Researcher: The target is a DUF2958 domain-containing protein from Acidobacteriota: MQLLTGELRASIPRLYSQEHVRLDERIVHAKFFFPAGNWTWFVTEGEEEDRDYRMFGFVIGFEEEWGYFSLNELESISAHGWTVERDIHFEPGKFADVIESFRKERGL

The starting antibody Fv, numbered sequentially along its heavy (H:) and light (L:) chains, is: VH: EVKLVESGGGLVKPGGSLKLSCAASGFTIKDYFMSWVRQTADKRLEWVASILFLDITYYSGSVKGRFTISRDIARNILYLQMSSLRSEDTAMYYCARLPFGPFDESHWGQGTLVTVSS VL: DVVVTQTPLSLPVSLGDQASISCRSSEVVRNGYGISDLEWYLQKPGQSPKLLIYKASNRAPGVPDRFSGSGSGTDFTLKISRVEAEDLGVYYCFDTSGSDLKFGGGTKLEIK

Co-folded model of the target and the binder:
Amino acid sequence: MQLLTGELRASIPRLYSQEHVRLDERIVHAKFFFPAGNWTWFVTEGEEEDRDYRMFGFVIGFEEEWGYFSLNELESISAHGWTVERDIHFEPGKFADVIESFRKERGL
Amino acid sequence: EVKLVESGGGLVKPGGSLKLSCAASGFTIKDYFMSWVRQTADKRLEWVASILFLDITYYSGSVKGRFTISRDIARNILYLQMSSLRSEDTAMYYCARLPFGPFDESHWGQGTLVTVSS
Amino acid sequence: DVVVTQTPLSLPVSLGDQASISCRSSEVVRNGYGISDLEWYLQKPGQSPKLLIYKASNRAPGVPDRFSGSGSGTDFTLKISRVEAEDLGVYYCFDTSGSDLKFGGGTKLEIK
């Protein structure tokens, strides 16, 4: 599986390009998740950084928070053969709508 | 400070049962990849069992069907229920928090000795 | 079934020597993103194992830079550039790339 496709690299806005946009209103372009755990990453911005790709988005894990993470960090996560996956059925949408749907699916 | 303390080891006859406990402090076991690893007298290390988030469990082929890993999240205790014990199960049993992803640390207890002998 | 083989089984050294320990897996040690999930541990006498290296080449926090890991695929190496007395003990490689986790047989680093 490829977490960050060429199509996603082309479509995801650069870091800091949406400072004038409220977080709820930013478009989520990709959703990553760890199948053996409760971690989910919703990506709103990203940028090439040396031999890595730095992203900004909303992270659901032990806590829920907006923050930065990188492609190399996501690709390094593994346990008993499980790795982080991209939700190939995910449709881009506003964060407010995406998180509402996500929580309804989880009974939250 | 992360600390793991195993208990429940002892002498048991072949075919017997024993339940090991691992009391964890300094972190919440719910949030981590927890394992049992054993060391035989010849110093060989063998992974025994793991419990992941969502209580997904894995067992080595040598113990599958005989051992059950579990945890009590409220008390922060990891367990290993051992049944149908054999002489080759004789070992020092370690409770371990193994590295995974952004967690680059490994923490092991001091171990508890299990001796299977008639 | 995956077999992880370490060589040598015993490595006598003088203090200050360079030491090299080999780990070979019967299957490729790589996750779905090409990262080698291979760890190195040191067990000193009377202690539990302690992590030295993770992901084949990354030093764990507090591990001196005289320790280095390298390799990919099926073949991995741990090097100690200048052996100190505190480095003596048994070294294990640990393949965590699959559903089963596998230790190498161990290498005892000892004074000649």
């Amino acid at each position: 599986m490829q977490l960050l496709t060429g199509e996603l690299r082309a479509s995801i806005p650069r870091l800091y390009s949406q400072e004038h946009v409220r977080l709820d209103e930013r478009i989520v372009h990709a959703k990553f998740f760890f199948p053996a755990g409760n971690w989910t990453w919703f990506v709103t911005e990203g940028e090439e950084e040396d031999r890595d790709y730095r992203m900004f988005g909303f992270v659901i894990g032990f806590e829920e928070e907006w923050g930065y993470f990188s492609l190399n960090e996501l690709e390094s996560i593994s346990a008993h053969g499980w790795t982080v996956e991209r939700d190939i059925h995910f449709e881009p949408g506003k964060f407010a709508d995406v998180i509402e749907s996500f929580r309804k699916e989880r009974g939250l | 400070e992360v600390k793991l303390v195993e208990s429940g080891g002892g002498l048991v006859k072949p075919g017997g049962s024993l339940k090991l406990s691992c009391a964890a402090s300094g972190f919440t076991i719910k949030d981590y990849f927890m394992s049992w690893v054993r060391q035989t007298a010849d110093k060989r290390l063998e992974w025994v069992a793991s419990i992941l988030f969502l209580d997904i469990t894995y067992y080595s082929g040598s113990v599958k069907g005989r051992f059950t890993i579990s945890r009590d999240i409220a008390r922060n205790i990891l367990y290993l229920q051992m049944s149908s014990l054999r002489s080759e199960d004789t070992a020092m049993y370690y409770c371990a928090r193994l590295p995974f992803g952004p967690f680059d640390e490994s923490h092991w207890g001091q171990g508890t000795l299990v001796t299977v002998s008639s | 079934d995956v077999v992880v083989t370490q060589t040598p089984l015993s490595l006598p050294v003088s203090l200050g020597d360079q030491a090299s320990i080999s780990c070979r897996s019967s299957e490729v040690v790589r996750n779905g993103y090409g990262i080698s999930d291979l760890e190195w541990y040191l067990q000193k006498p009377g202690q539990s194992p302690k992590l030295l290296i993770y992901k084949a080449s990354n030093r764990a926090p507090g591990v001196p830079d005289r320790f280095s890991g390298s390799g990919s695929g099926t073949d991995f190496t741990l090097k100690i550039s200048r052996v100190e007395a505190e480095d003596l003990g048994v070294y294990y490689c640990f393949d965590t790339s699959g559903s089963d986790l596998k230790f190498g047989g161990g290498t005892k680093l000892e004074i000649k």

Modeller: Every structure and outcome here is a computed prediction, not a laboratory measurement.

Researcher: The first step is H:L52F, in CDR-H2. What happens?

Modeller: It is predicted to weaken binding. H:Leu52 rests against the target's loop residues Ala79 and His80. Phenylalanine keeps His80 but trades Ala79 for Ala36, and L:Lys55 loses its hydrogen bond to target Ser78. The ring may be too bulky here. The starting design remains the template.

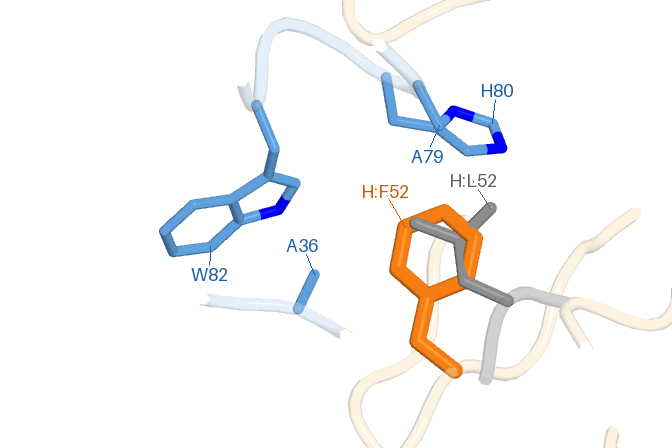
H:L52F near target Ala36, Ala79, His80 and Trp82, with the old side chain gray, the new one orange and target residues blue. These views use one predicted model apiece and draw its polar contacts as dashes; only those that persist from model to model count as bonds in the text.

Researcher: And the smaller side chain of H:L52A?

Modeller: That is also predicted to bind more weakly. Alanine gives up both leucine contacts and only grazes target Ala36, while packing shifts elsewhere. Leucine's intermediate size seems to fit best, so it stays.

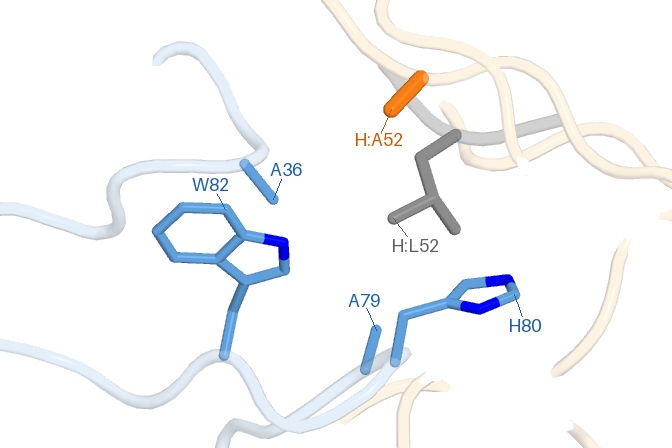
H:L52A with target Ala36, Ala79, His80 and Trp82.

Researcher: What about H:I56M, in the same loop?

Modeller: Predicted binding is about the same. Methionine keeps isoleucine's contact with target Ala36 and also reaches Trp82, while H:Phe53 adds a backbone hydrogen bond to Ala36. These additions bring no clear benefit, and the template is unchanged.

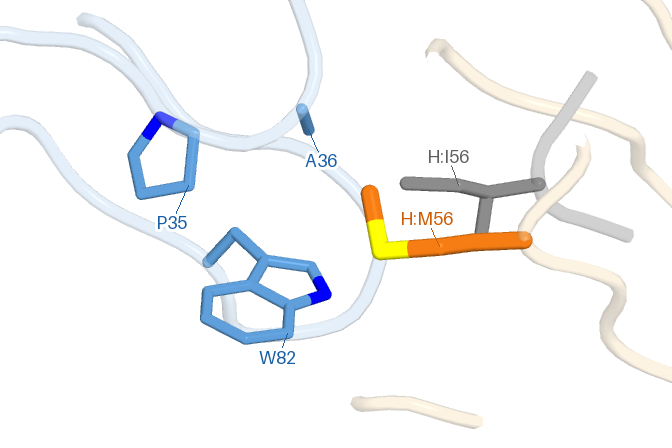
H:I56M beside target Pro35, Ala36 and Trp82.

Researcher: How does L:N31S, in CDR-L1, fare?

Modeller: It is predicted to weaken binding greatly. L:Asn31 hydrogen-bonds to the backbone of Glu75, in a target helix, and lies against Thr83. With serine there is no reliable pose to inspect, but its shorter side chain may not reach that backbone. Asparagine stays.

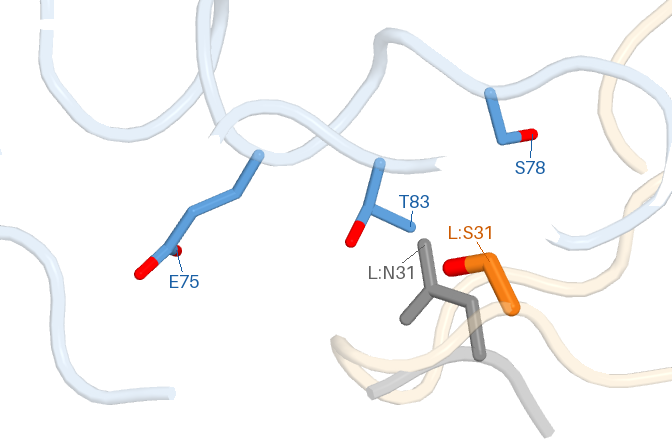
L:N31S with target Glu75, Ser78 and Thr83.

Researcher: What does L:K55N do in CDR-L2?

Modeller: It leaves predicted binding roughly level. L:Lys55 lies against target Ser76 and hydrogen-bonds to its backbone and to Ser78. Asparagine makes no lasting contact, the pose shifts, and H:Leu52 leaves target His80. The contacts do not explain why this costs so little. The template keeps lysine.

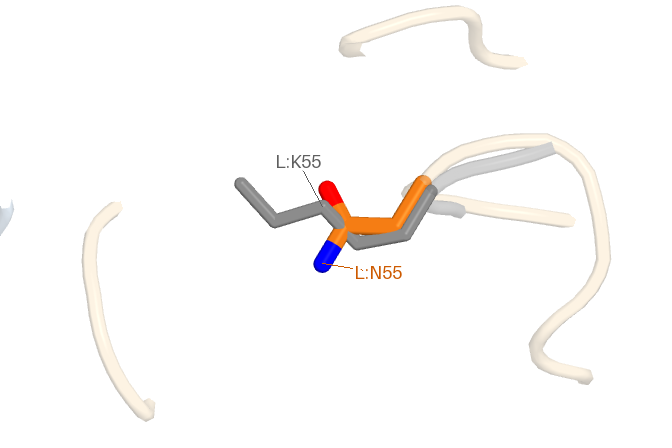
L:K55N with the old binder overlaid on the new pose, and no target residue near enough to draw.

Researcher: And H:S50V, at the start of CDR-H2?

Modeller: This variant is predicted to bind far more weakly. H:Ser50 both touches and hydrogen-bonds to target His80. Valine yields no trustworthy pose; it lacks the hydroxyl, and its branching could crowd the histidine. Serine is retained.

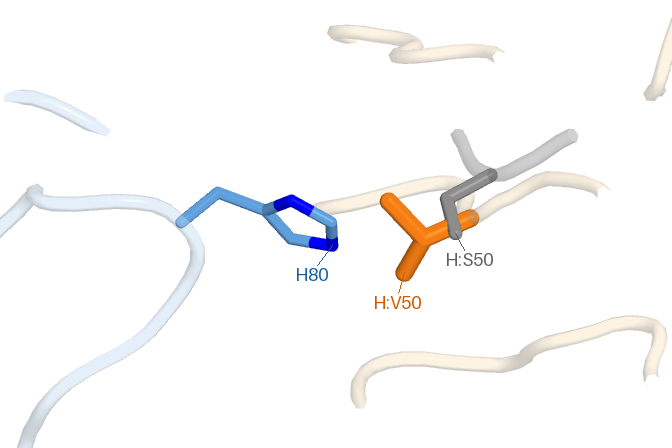
H:S50V next to target His80.

Researcher: What follows from L:L101F, in CDR-L3?

Modeller: Binding is predicted to weaken. Both side chains pack against target His80, but with phenylalanine, L:Asn31 loses its hold on target Glu75 and Thr83. New hydrogen bonds from H:Gly101 to target Ser76 apparently do not compensate. The larger ring may disturb the light chain's seating, and leucine stays.

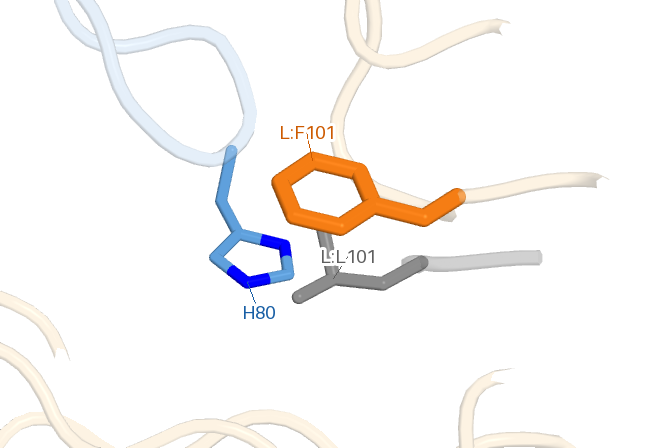
L:L101F next to target His80.

Researcher: How about H:F103S, in CDR-H3?

Modeller: There is little predicted change. H:Phe103 leans on Trp39, in a target strand, whereas serine has no consistent contact. H:Pro102 now meets Trp39, which may cover the loss. The template stays as it is.

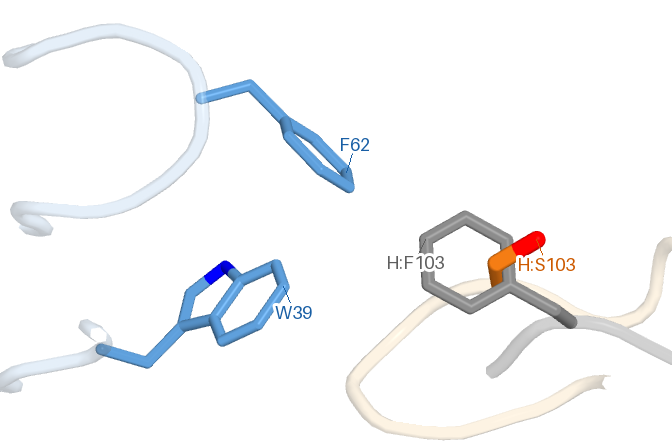
H:F103S with target Trp39 and Phe62.

Researcher: And H:G101F, in the same loop?

Modeller: It is predicted to strengthen binding. Glycine only brushes target Ser76 and Ile77, while phenylalanine packs against Trp39 and Ile77. Its neighbor H:Phe100 leaves Trp39 and gains target Ser78 and Ala79. The new ring probably covers a hydrophobic patch that glycine cannot. This becomes the template.

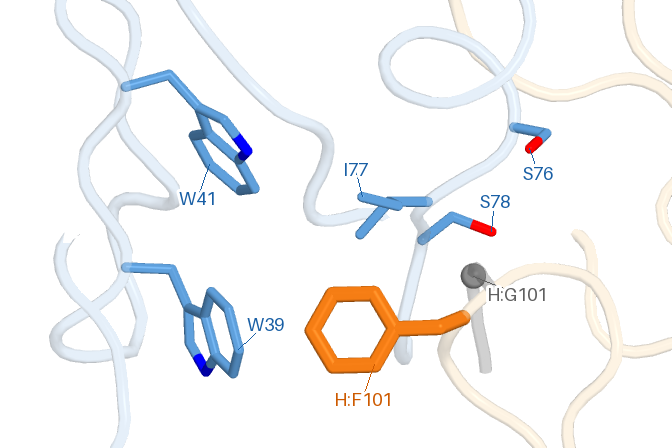
H:G101F among target Trp39, Trp41, Ser76, Ile77 and Ser78.

Researcher: What does H:L52F do on this template?

Modeller: Here it is predicted to bind much more weakly. H:Leu52 now only skims target Ala36, Ala79, His80 and Trp82. With phenylalanine the antibody takes a different pose, placing the ring against target Trp39 and Phe62. Even a lightly contacting position can apparently lack room for more bulk. Leucine remains.

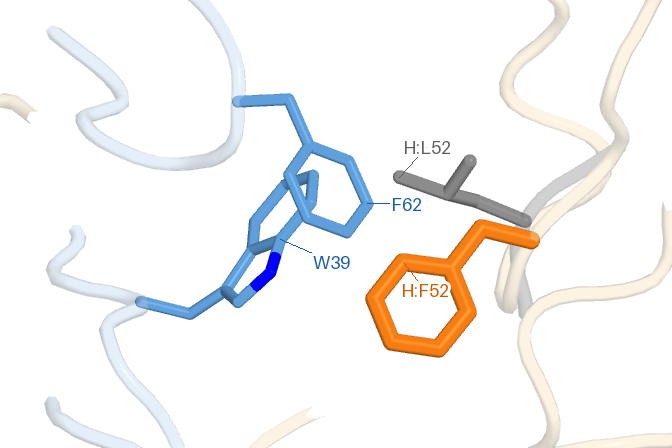
H:L52F with target Trp39 and Phe62, the old binder overlaid on the new pose.

Researcher: What about reversing a CDR-H1 charge with H:D31R?

Modeller: Predicted binding holds about steady. Arginine keeps aspartate's contact with target Phe62 and adds a salt bridge to Glu63. Such pairs often contribute little when exposed to water, which may apply here. The mutation is not carried forward.

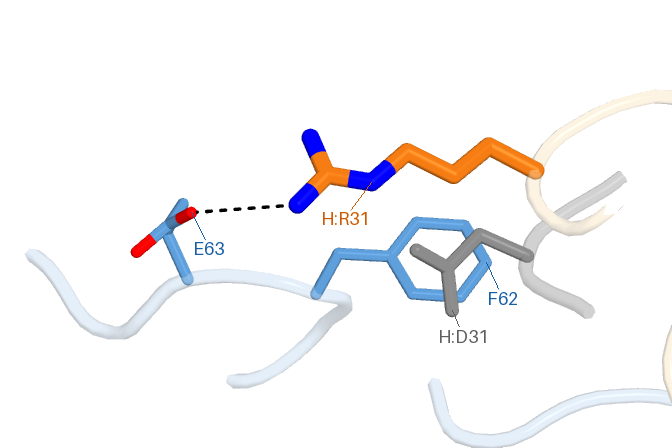
H:D31R beside target Phe62 and Glu63.

Researcher: And L:Y33H, in CDR-L1?

Modeller: It makes little difference to predicted binding. Like tyrosine, histidine packs against target Leu3, Glu75 and Thr83 and hydrogen-bonds to the Val84 backbone. It also bonds to the backbone of target Met1. Either polar ring seems to serve, and the template keeps tyrosine.

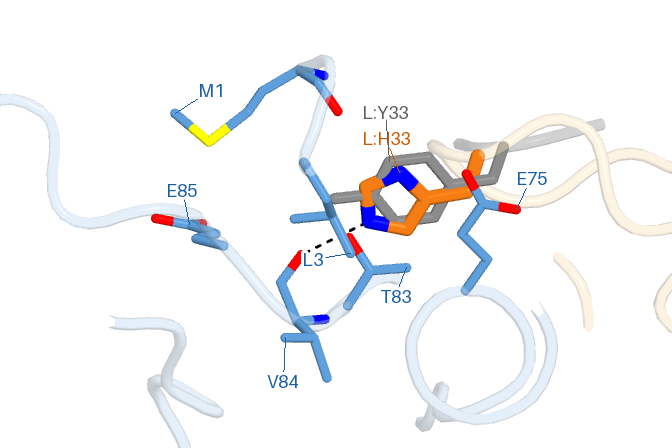
L:Y33H among target Met1, Leu3, Glu75, Thr83, Val84 and Glu85.

Researcher: What happens with L:N31G?

Modeller: The mutation is predicted to weaken binding sharply. The hydrogen bond to the target's Glu75 backbone disappears, and glycine barely reaches Ser78 and Thr83. The pose shifts, and L:Tyr33 loses Thr83. Together with the serine result, this suggests that asparagine's length and amide anchor the loop, so it stays.

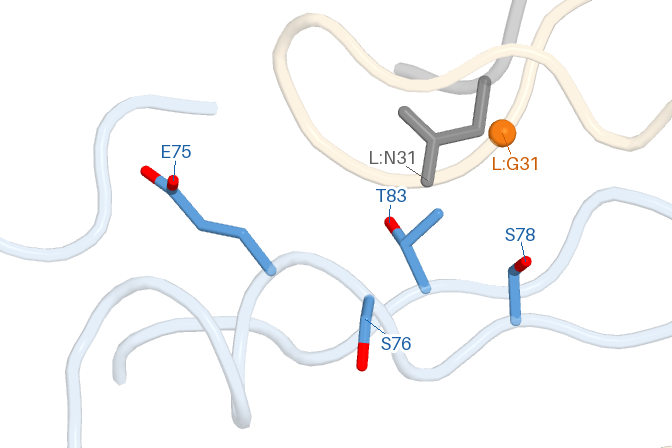
L:N31G with target Glu75, Ser76, Ser78 and Thr83.

Researcher: And L:Y33G?

Modeller: Far weaker binding is predicted. Tyrosine's packing and its bond to target Val84 give way to a backbone hydrogen bond with Thr83. L:Gly32 and L:Ser97 gain backbone bonds to target Gly81, but L:Asn31 loses its bond to Glu75. Since histidine is tolerated, a ring that packs and hydrogen-bonds seems to be what matters. The template is unchanged.

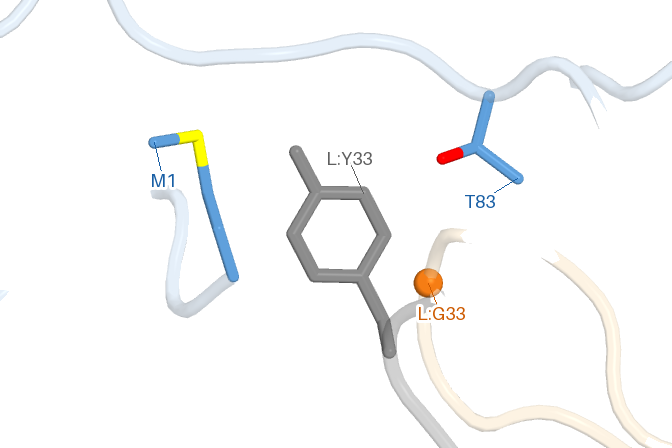
L:Y33G with target Met1 and Thr83, the old binder overlaid on the new pose.

Researcher: How does H:Y32K, in CDR-H1, turn out?

Modeller: It is predicted to bind more tightly. H:Tyr32 rests on target Phe62, while lysine makes no persistent target contact. However, H:Asp31 and H:Phe53 gain packing against target Trp39, and H:Leu52 against Ala79. The benefit is probably indirect, with removal of the ring letting nearby residues settle closer. This becomes the template.

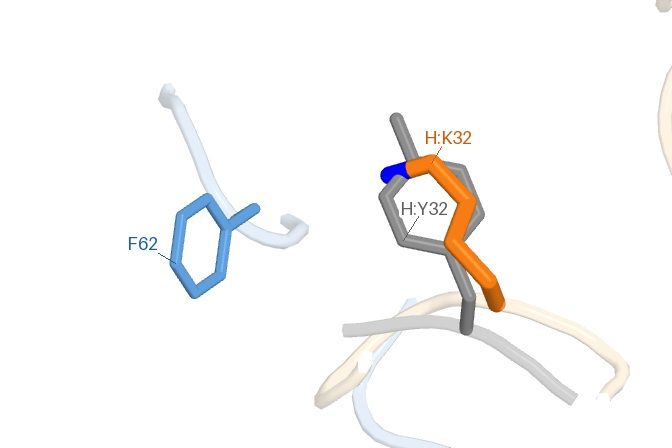
H:Y32K near target Phe62.

Researcher: Which design is best overall?

Modeller: The one carrying H:G101F and H:Y32K. It has a confidently modelled interface and is predicted to bind far more tightly than the starting design.

Its sequence is: VH: EVKLVESGGGLVKPGGSLKLSCAASGFTIKDKFMSWVRQTADKRLEWVASILFLDITYYSGSVKGRFTISRDIARNILYLQMSSLRSEDTAMYYCARLPFFPFDESHWGQGTLVTVSS VL: DVVVTQTPLSLPVSLGDQASISCRSSEVVRNGYGISDLEWYLQKPGQSPKLLIYKASNRAPGVPDRFSGSGSGTDFTLKISRVEAEDLGVYYCFDTSGSDLKFGGGTKLEIK

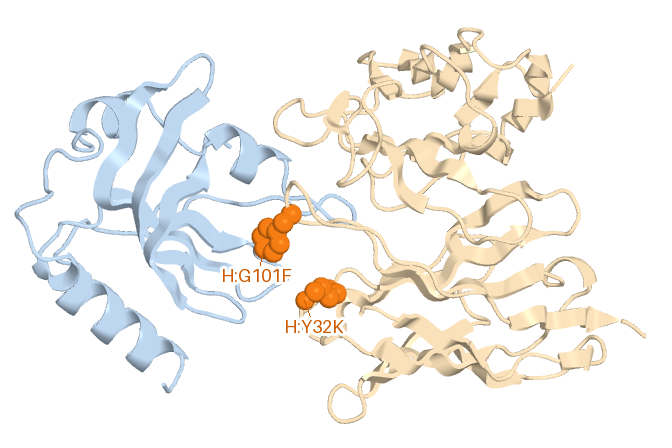
The final complex, with the target pale blue, the binder pale orange and side chains that differ from the start as orange spheres.

Researcher: What does this target want from a binder?

Modeller: The predictions favor a close fit around target His80, with a small hydroxyl at H:Ser50 and medium-sized aliphatic side chains at H:Leu52 and L:Leu101. H:Phe33, H:Trp47 and H:Tyr58 also surround that histidine, though they are not varied here. Target Trp39 and Ile77 favor aromatic cover, with H:Phe101 joining H:Phe100. Near target Glu75, Thr83 and Val84, the preference is for the amide of L:Asn31 and a polar ring at L:33. At H:32, lysine is favored over tyrosine despite making no steady contact.

The predictions argue against phenylalanine at H:52 or L:101, alanine at H:52, valine at H:50, shortening L:Asn31 and removing the ring at L:33. Extra contacts at H:31 or H:56 bring no clear predicted gain.